Student: What chemical problem does this site pose? The target is an OB fold protein, possibly just one domain of it, and the binder is a 66-residue minibinder.

Target sequence: MSSQFARQSTVKDVNDTDQRIQITGYVKNIIGDESFMLDDNTGEIKVSIKSVDFEFHENDLINVIGEIVKQGNDVTLSAEIIQDMNKLNFEYYLKLYELRKKY

Starting binder sequence: MTKKEILKRLKKRVPKKFFKEIKKQAKKYSKRRLLIIYRLFPPEVDSEVKKEFAKLFKKAWFGNNQ

A model of the two together, with the target as the first chain:
């Protein structure tokens, strides 16, 4: 039950109590089959891709669903599901996200 | 929630013409994609707010597809 719901967030809005979230952003700095940095213009978050088949490239726009894993001061999003969002106009998506927070 | 339940709730959150548009696209969307869309629209807001959200959504989702 809890594993099916993931709050839509941005890197900036991730809080200490988040367990499962989803974040839309750009793929940066891919490291082999292990990880990449997700850059959503509010910040960057390390994404572990060890558990998924990763078929995306640098600068692809994707939505990552997964669990937040904390190791000391480091926060990692452990990817469970990755969705292609390249058809999305990201600037307007962020405006929509910010407007939604007001309601 | 099922896709039918998501669409039923989304209908209440968006303008009538916009919902007809989304309903057509929903056949192609996964449940997870429909949930993303649904959560971007607030519940129980007036028609002017619904139109504002629909306008931004169209620019975000449809503006790059021409």
């Amino acid at each position: 039950m809890s594993s099916q719901f993931a709050r839509q967030s941005t890197v900036k809005d991730v809080n200490d109590t988040d367990q499962r979230i989803q974040i839309t952003g750009y793929v940066k700095n891919i490291i082999g089959d292990e990880s990449f940095m997700l850059d959503d213009n509010t910040g960057e978050i390390k994404v572990s891709i060890k558990s998924v088949d990763f078929e995306f490239h640098e600068n692809d726009l994707i939505n990552v669903i997964g669990e937040i894993v904390k190791q000391g001061n480091d926060v990692t999003l452990s990817a469970e599901i990755i969705q292609d969002m390249n058809k999305l106009n990201f600037e307007y998506y962020l405006k929509l996200y910010e407007l939604r927070k007001k309601y | 929630m099922t896709k039918k339940e998501i669409l039923k709730r989304l209908k209440k959150r968006v303008p009538k013409k916009f919902f007809k548009e989304i309903k057509k696209q929903a056949k192609k969307y996964s449940k997870r994609r429909l949930l993303i869309i649904y959560r971007l629209f607030p519940p129980e807001v007036d028609s002017e707010v619904k139109k504002e959200f629909a306008k931004l959504f169209k620019k975000a989702w449809f503006g790059n597809n021409q």

Tutor: The site mixes greasy and polar chemistry. A target helix displays leucines and tyrosines among positively charged residues, beside strands and loops rich in polar groups. A binder has to cover the nonpolar surface while compensating any polar group it takes away from water. All the structures and binding outcomes we discuss are computed, not measured.

At the start, the binder's fourth helix lies against target Y92, Y93, L96 and L99, while its third helix reaches target F5, I81 and D84. Each variant is compared with the parent, meaning the best design so far.

Student: What does W61F do in the binder's fourth helix?

Tutor: It is predicted to be harmless, with no gain, so the parent stays. Tryptophan rests against target M85, L88 and Y93, whereas phenylalanine keeps L88 and picks up L96. The smaller ring seems to trade one set of nonpolar contacts for another of similar worth.

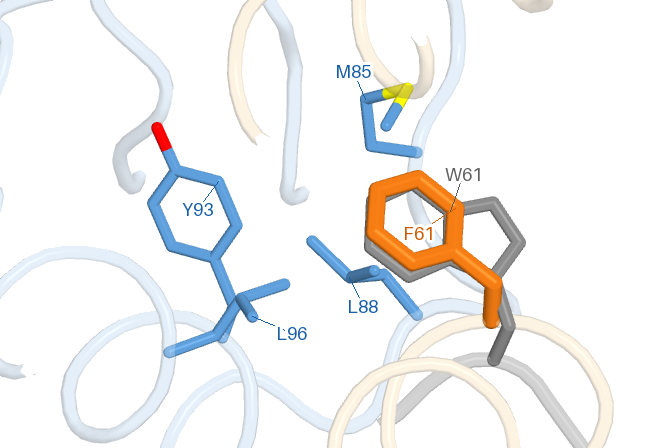
W61F beside target M85, L88, Y93 and L96, with the old side chain gray, the new one orange and target residues blue. Here and below, any dashes link polar atoms that lie close in one sampled model; the text follows the consensus of the predictions, so the two can differ.

Student: And L56Y, in the same helix?

Tutor: Predicted affinity falls sharply. Leucine sits against target K95, L96 and L99, and tyrosine keeps these and adds Y92. Elsewhere, though, contacts shift, and binder R33 loses its hydrogen bond to the backbone of target D84. The larger ring may fit only by displacing the binder.

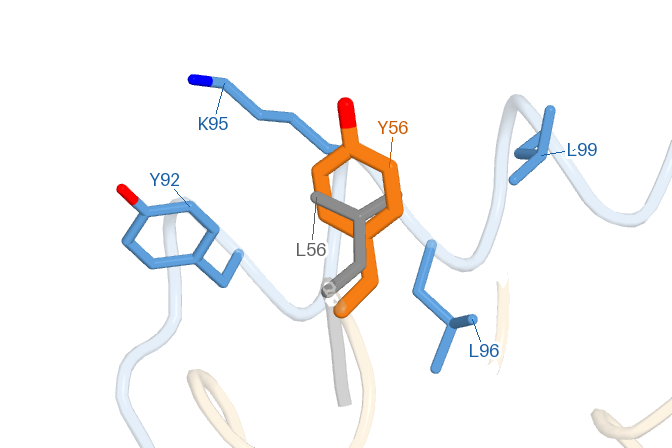
L56Y with target Y92, K95, L96 and L99.

Student: What about F41W, in the loop after the binder's third helix?

Tutor: This variant is expected to be a weaker binder. Either ring only grazes target R100, so direct contacts explain little. Neighboring binder P42 loses its contact with target Y103, which suggests that the extra bulk disturbs the loop.

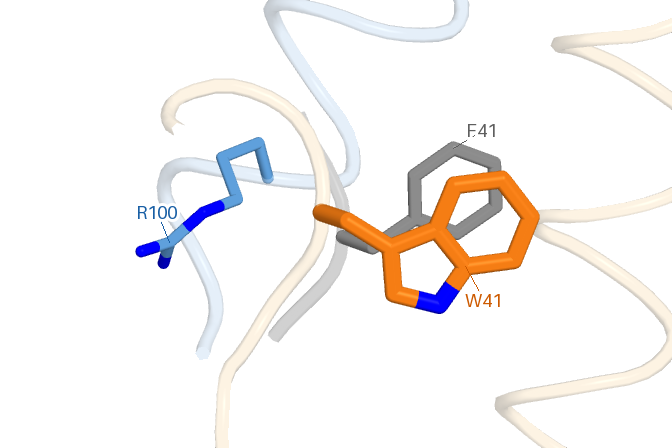
F41W near target R100.

Student: How does A60I fare in the fourth helix?

Tutor: It is computed to be strongly unfavorable. Alanine nestles against target Y92 and Y93, and its backbone hydrogen-bonds to the backbone of target N89. Isoleucine adds target L88 and L96 but loses that bond, and the hydrogen bonds from binder R33 and R39 go too. A small side chain probably lets the backbones approach closely.

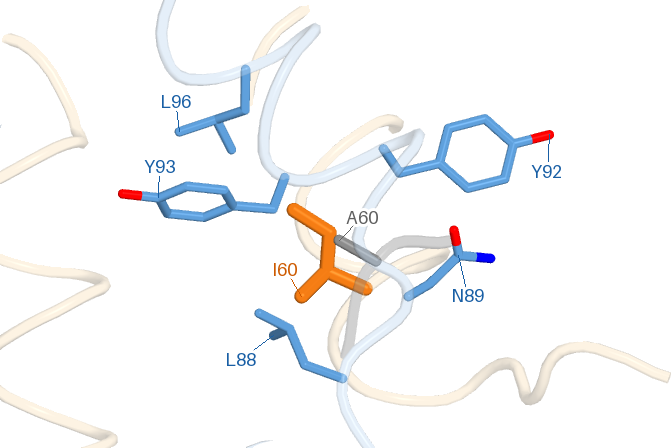
A60I among target L88, N89, Y92, Y93 and L96.

Student: E52K reverses a charge on that helix. What follows?

Tutor: Predicted affinity is essentially unchanged, and the parent keeps glutamate. Both side chains lie against target L99, presumably through their methylene groups, so the charge at the tip appears to matter little.

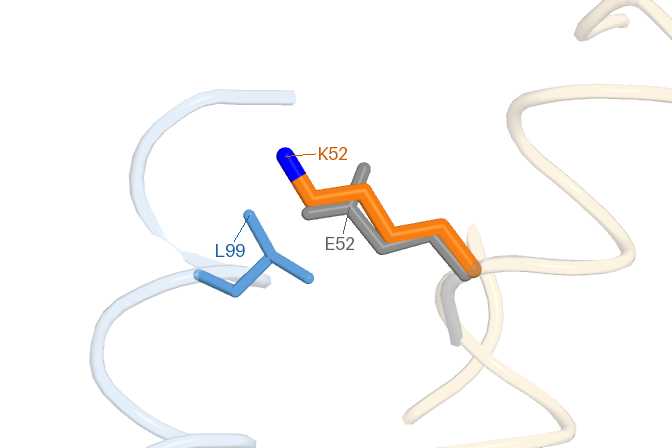
E52K beside target L99.

Student: What happens with S30V, in the loop before the binder's third helix?

Tutor: It is predicted to weaken binding greatly. Serine only brushes target Q83, and the valine variant cannot be placed reliably on the target, so contacts do not explain the loss. Serine often stabilizes the start of a helix, a role valine would fill poorly, but that is conjecture here.

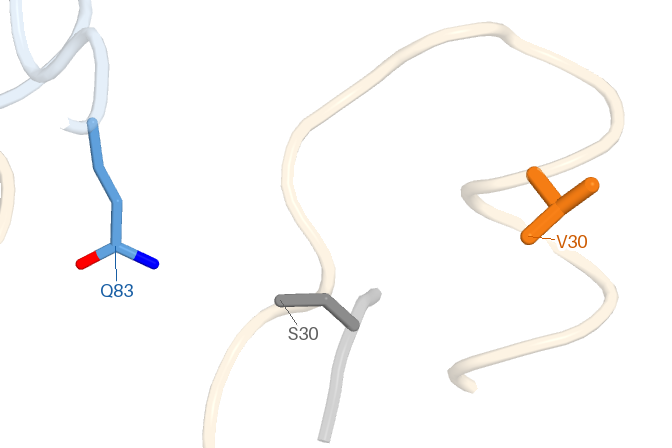
S30V laid onto the parent's pose, near target Q83.

Student: Back on the fourth helix, what does E52V do?

Tutor: The mutation is computed to be neutral and is not kept. The shorter valine hardly reaches target L99, against which glutamate rests. Binder I36 gains a contact with target Q22, while binder L40 loses one with target Y93, with no evident net effect.

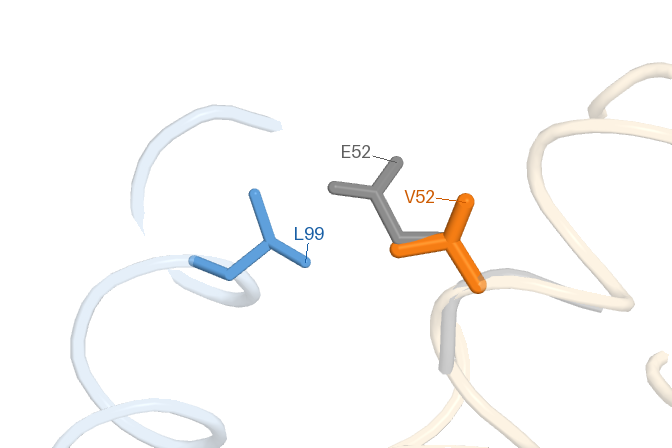
E52V near target L99.

Student: And the slightly larger E52I?

Tutor: It too is predicted to be harmless, without displacing the parent. Isoleucine also makes only glancing contact with target L99. With acidic, basic and branched nonpolar residues faring alike, binder position 52 seems to contribute little.

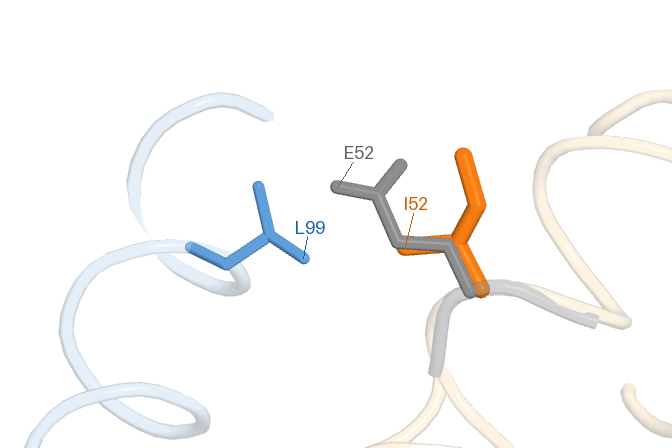
E52I near target L99.

Student: What about its neighbor, with F53L?

Tutor: Predicted affinity holds about level, so phenylalanine stays. The ring spans target L96, L99, R100 and Y103, and leucine retains all but Y103. Binder W61 also gains contact with target L96, which may help offset losses elsewhere. An aromatic ring is apparently not essential here.

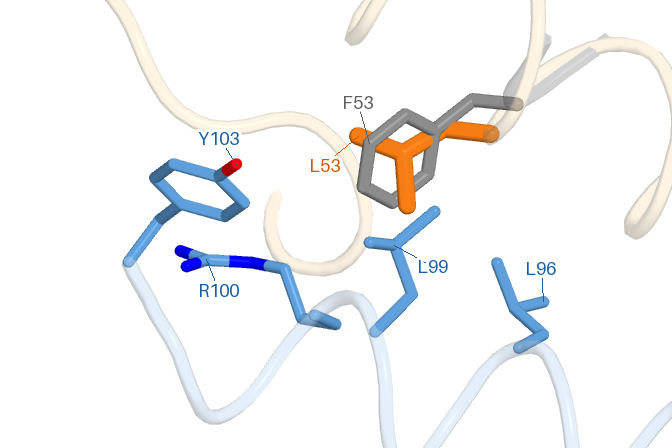
F53L with target L96, L99, R100 and Y103.

Student: How does V49E turn out, earlier in that helix?

Tutor: The variant is expected to be a much weaker binder. Valine lies against the ring of target Y103, while with glutamate no dependable binding arrangement emerges. A likely cost is stripping water from a carboxylate at a nonpolar contact.

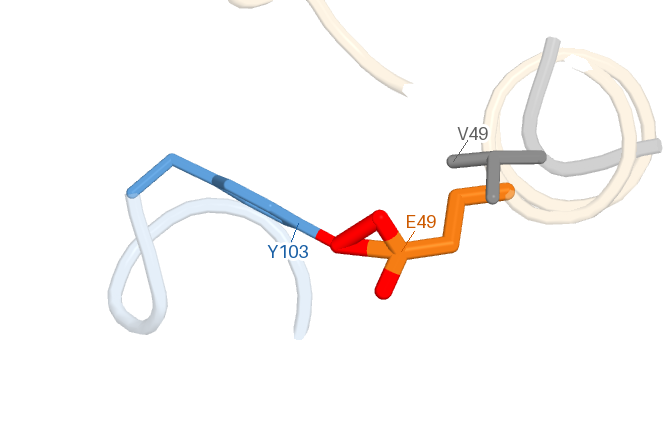
V49E beside target Y103.

Student: F53Y adds a hydroxyl to the binder's ring. What is the result?

Tutor: It is predicted to be very harmful. Phenylalanine fits among target L96, L99, R100 and Y103, but the tyrosine variant's placement is uncertain. Since leucine is tolerated, I infer that this spot needs a nonpolar group and offers the hydroxyl no room or no partner.

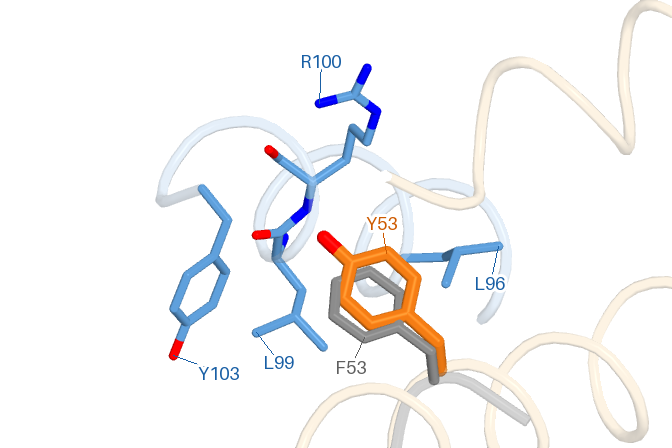
F53Y with target L96, L99, R100 and Y103.

Student: What does R39W do in the binder's third helix?

Tutor: It is computed to be neutral, leaving the parent in place. Arginine leans on target F5, whereas tryptophan meets target Q8, Y97 and R100. Both hydrogen-bond to that R100 through their own backbone. Broader packing alone seems to bring no advantage here.

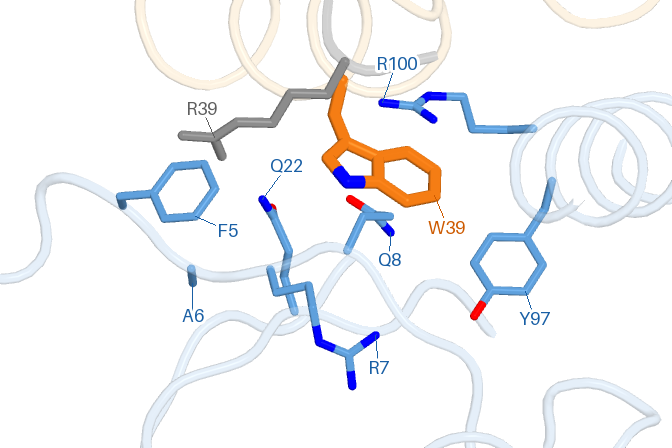
R39W amid target F5, A6, R7, Q8, Q22, Y97 and R100.

Student: And F41Y, in the loop that follows?

Tutor: Predicted affinity falls steeply. Tyrosine, like phenylalanine, scarcely meets target R100. However, binder P42 loses target Y103 and binder F53 loses target L96, so the hydroxyl may act indirectly, by unsettling how the binder presents its other residues.

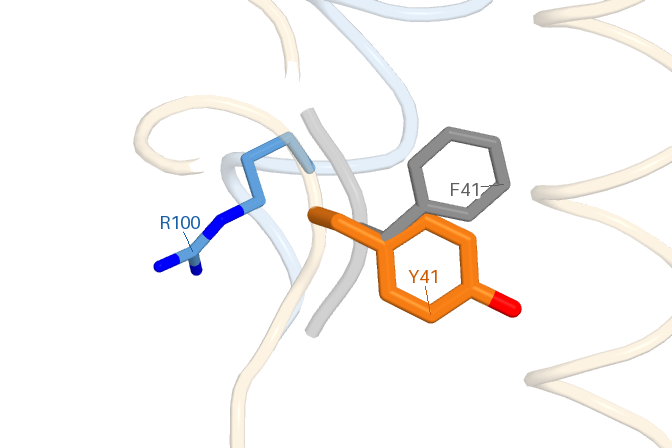
F41Y near target R100.

Student: What does F41E do at that position?

Tutor: It is computed to be highly unfavorable. The phenylalanine it replaces has only marginal contact with target R100, yet the variant has no trustworthy bound position. Taken with tryptophan and tyrosine, this suggests that binder F41 supports the binder's own structure, where both its size and its nonpolar character count.

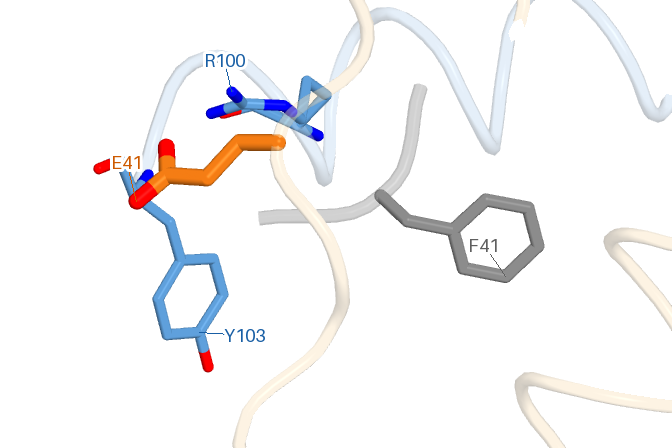
F41E laid onto the parent's pose, near target R100 and Y103.

Student: How about F53I in the fourth helix?

Tutor: It is predicted to weaken binding. Isoleucine keeps target L96 and L99 but loses R100 and Y103, whereas leucine still reaches R100. Branching next to the backbone probably gives the side chain a less suitable shape, so being nonpolar is not enough.

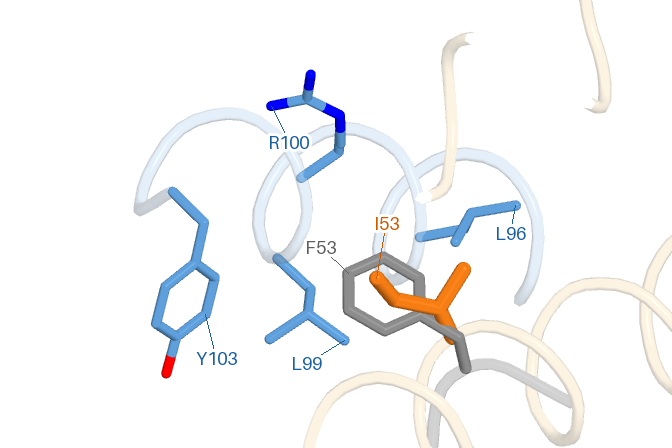
F53I with target L96, L99, R100 and Y103.

Student: What happens with R39Q in the third helix?

Tutor: Predicted affinity rises, and this variant becomes the parent. Glutamine preserves arginine's contact with target F5 and the bond from its own backbone to target R100. It adds packing against target R7 and Q8, plus hydrogen bonds to the backbone of target A6 and Q8. An amide can both donate and accept hydrogen bonds, which plausibly suits this loop better than arginine or tryptophan, whose side chains only donate.

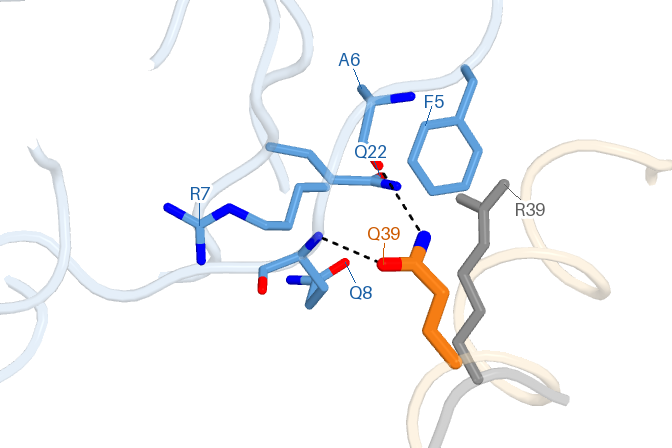
R39Q with target F5, A6, R7, Q8 and Q22.

Student: From that parent, what does Q39A do?

Tutor: It is predicted to be harmful, so glutamine is retained. Alanine keeps the backbone bond to target R100 but gives up the packing and hydrogen bonds along target F5 to Q8. That supports the idea that glutamine's own interactions matter, beyond simply removing arginine's charge.

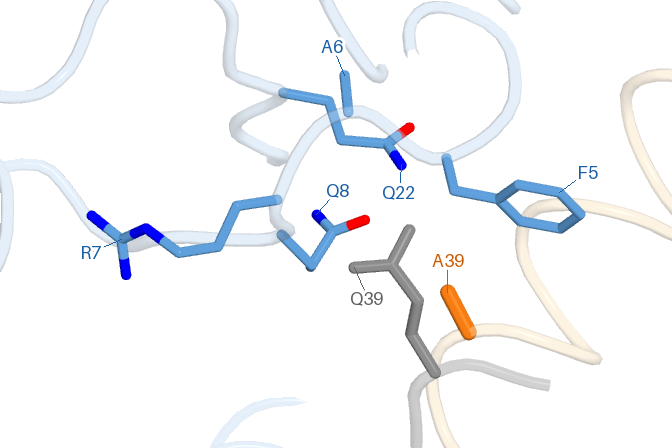
Q39A with target F5, A6, R7, Q8 and Q22.

Student: And I36M, about a turn earlier in that helix?

Tutor: It is predicted to strengthen binding, and it joins R39Q in the new parent. Isoleucine only skims target Q8, Q22, N63 and Q83, while methionine settles against target Q8, N63 and M85. Its longer, flexible chain seems to reach surface that isoleucine cannot. The gain comes even though binder R33 loses its hydrogen bond to target D84.

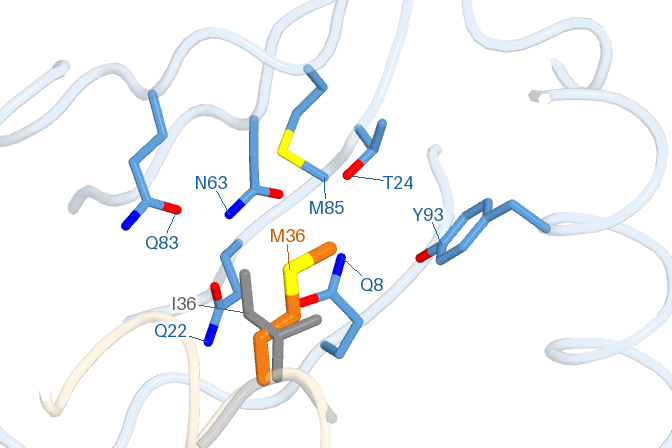
I36M among target Q8, Q22, T24, N63, Q83, M85 and Y93.

Student: What does L56R do in the fourth helix?

Tutor: This variant is expected to be a far weaker binder, and the parent stands. Leucine covers target K95, L96 and L99, but with arginine no reliable complex is predicted. A positive charge is probably unwelcome beside a lysine and leucines, and the tyrosine result suggests that extra size is also a problem.

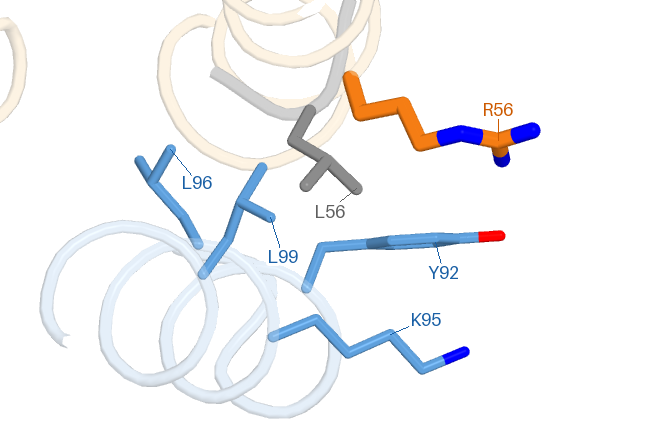
L56R laid onto the parent's pose, with target Y92, K95, L96 and L99.

Student: Which design comes out best overall?

Tutor: The one carrying I36M and R39Q. It is expected to be a much stronger binder than the starting design, and its interface is modelled with confidence.

Final binder sequence: MTKKEILKRLKKRVPKKFFKEIKKQAKKYSKRRLLMIYQLFPPEVDSEVKKEFAKLFKKAWFGNNQ

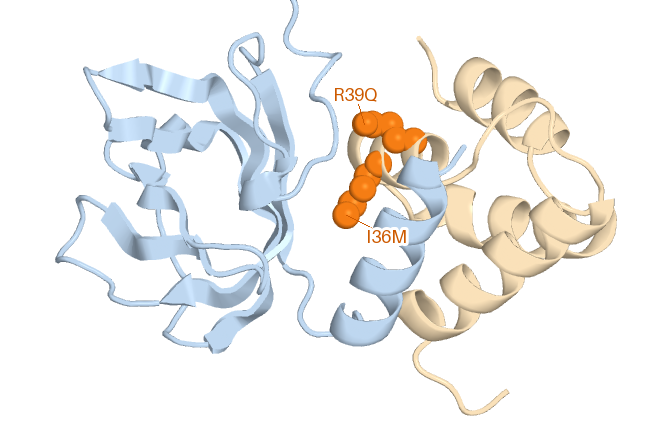
The whole final complex, with the target pale blue, the binder pale orange and the changed side chains, binder M36 and Q39, as orange spheres.

Student: So what does this target want from a binder?

Tutor: The predictions favor closely fitted nonpolar side chains along the target stretch from Y92 to Y103. On the binder, that means valine at 49, phenylalanine or leucine at 53, leucine at 56, a small alanine at 60, and tryptophan or phenylalanine at 61. Binder L40, P42 and F57 also cover this surface, though no variant tests them. On the third helix, the predictions favor glutamine at 39, to hydrogen-bond with the backbone of target A6 and Q8, and methionine at 36, to reach target Q8, N63 and M85.

They argue against glutamate at binder position 49, tyrosine or isoleucine at 53, tyrosine or arginine at 56, and added bulk at 60. Binder position 52 accepts varied chemistry, but binder S30 and F41 are best kept, even though they hardly meet the target.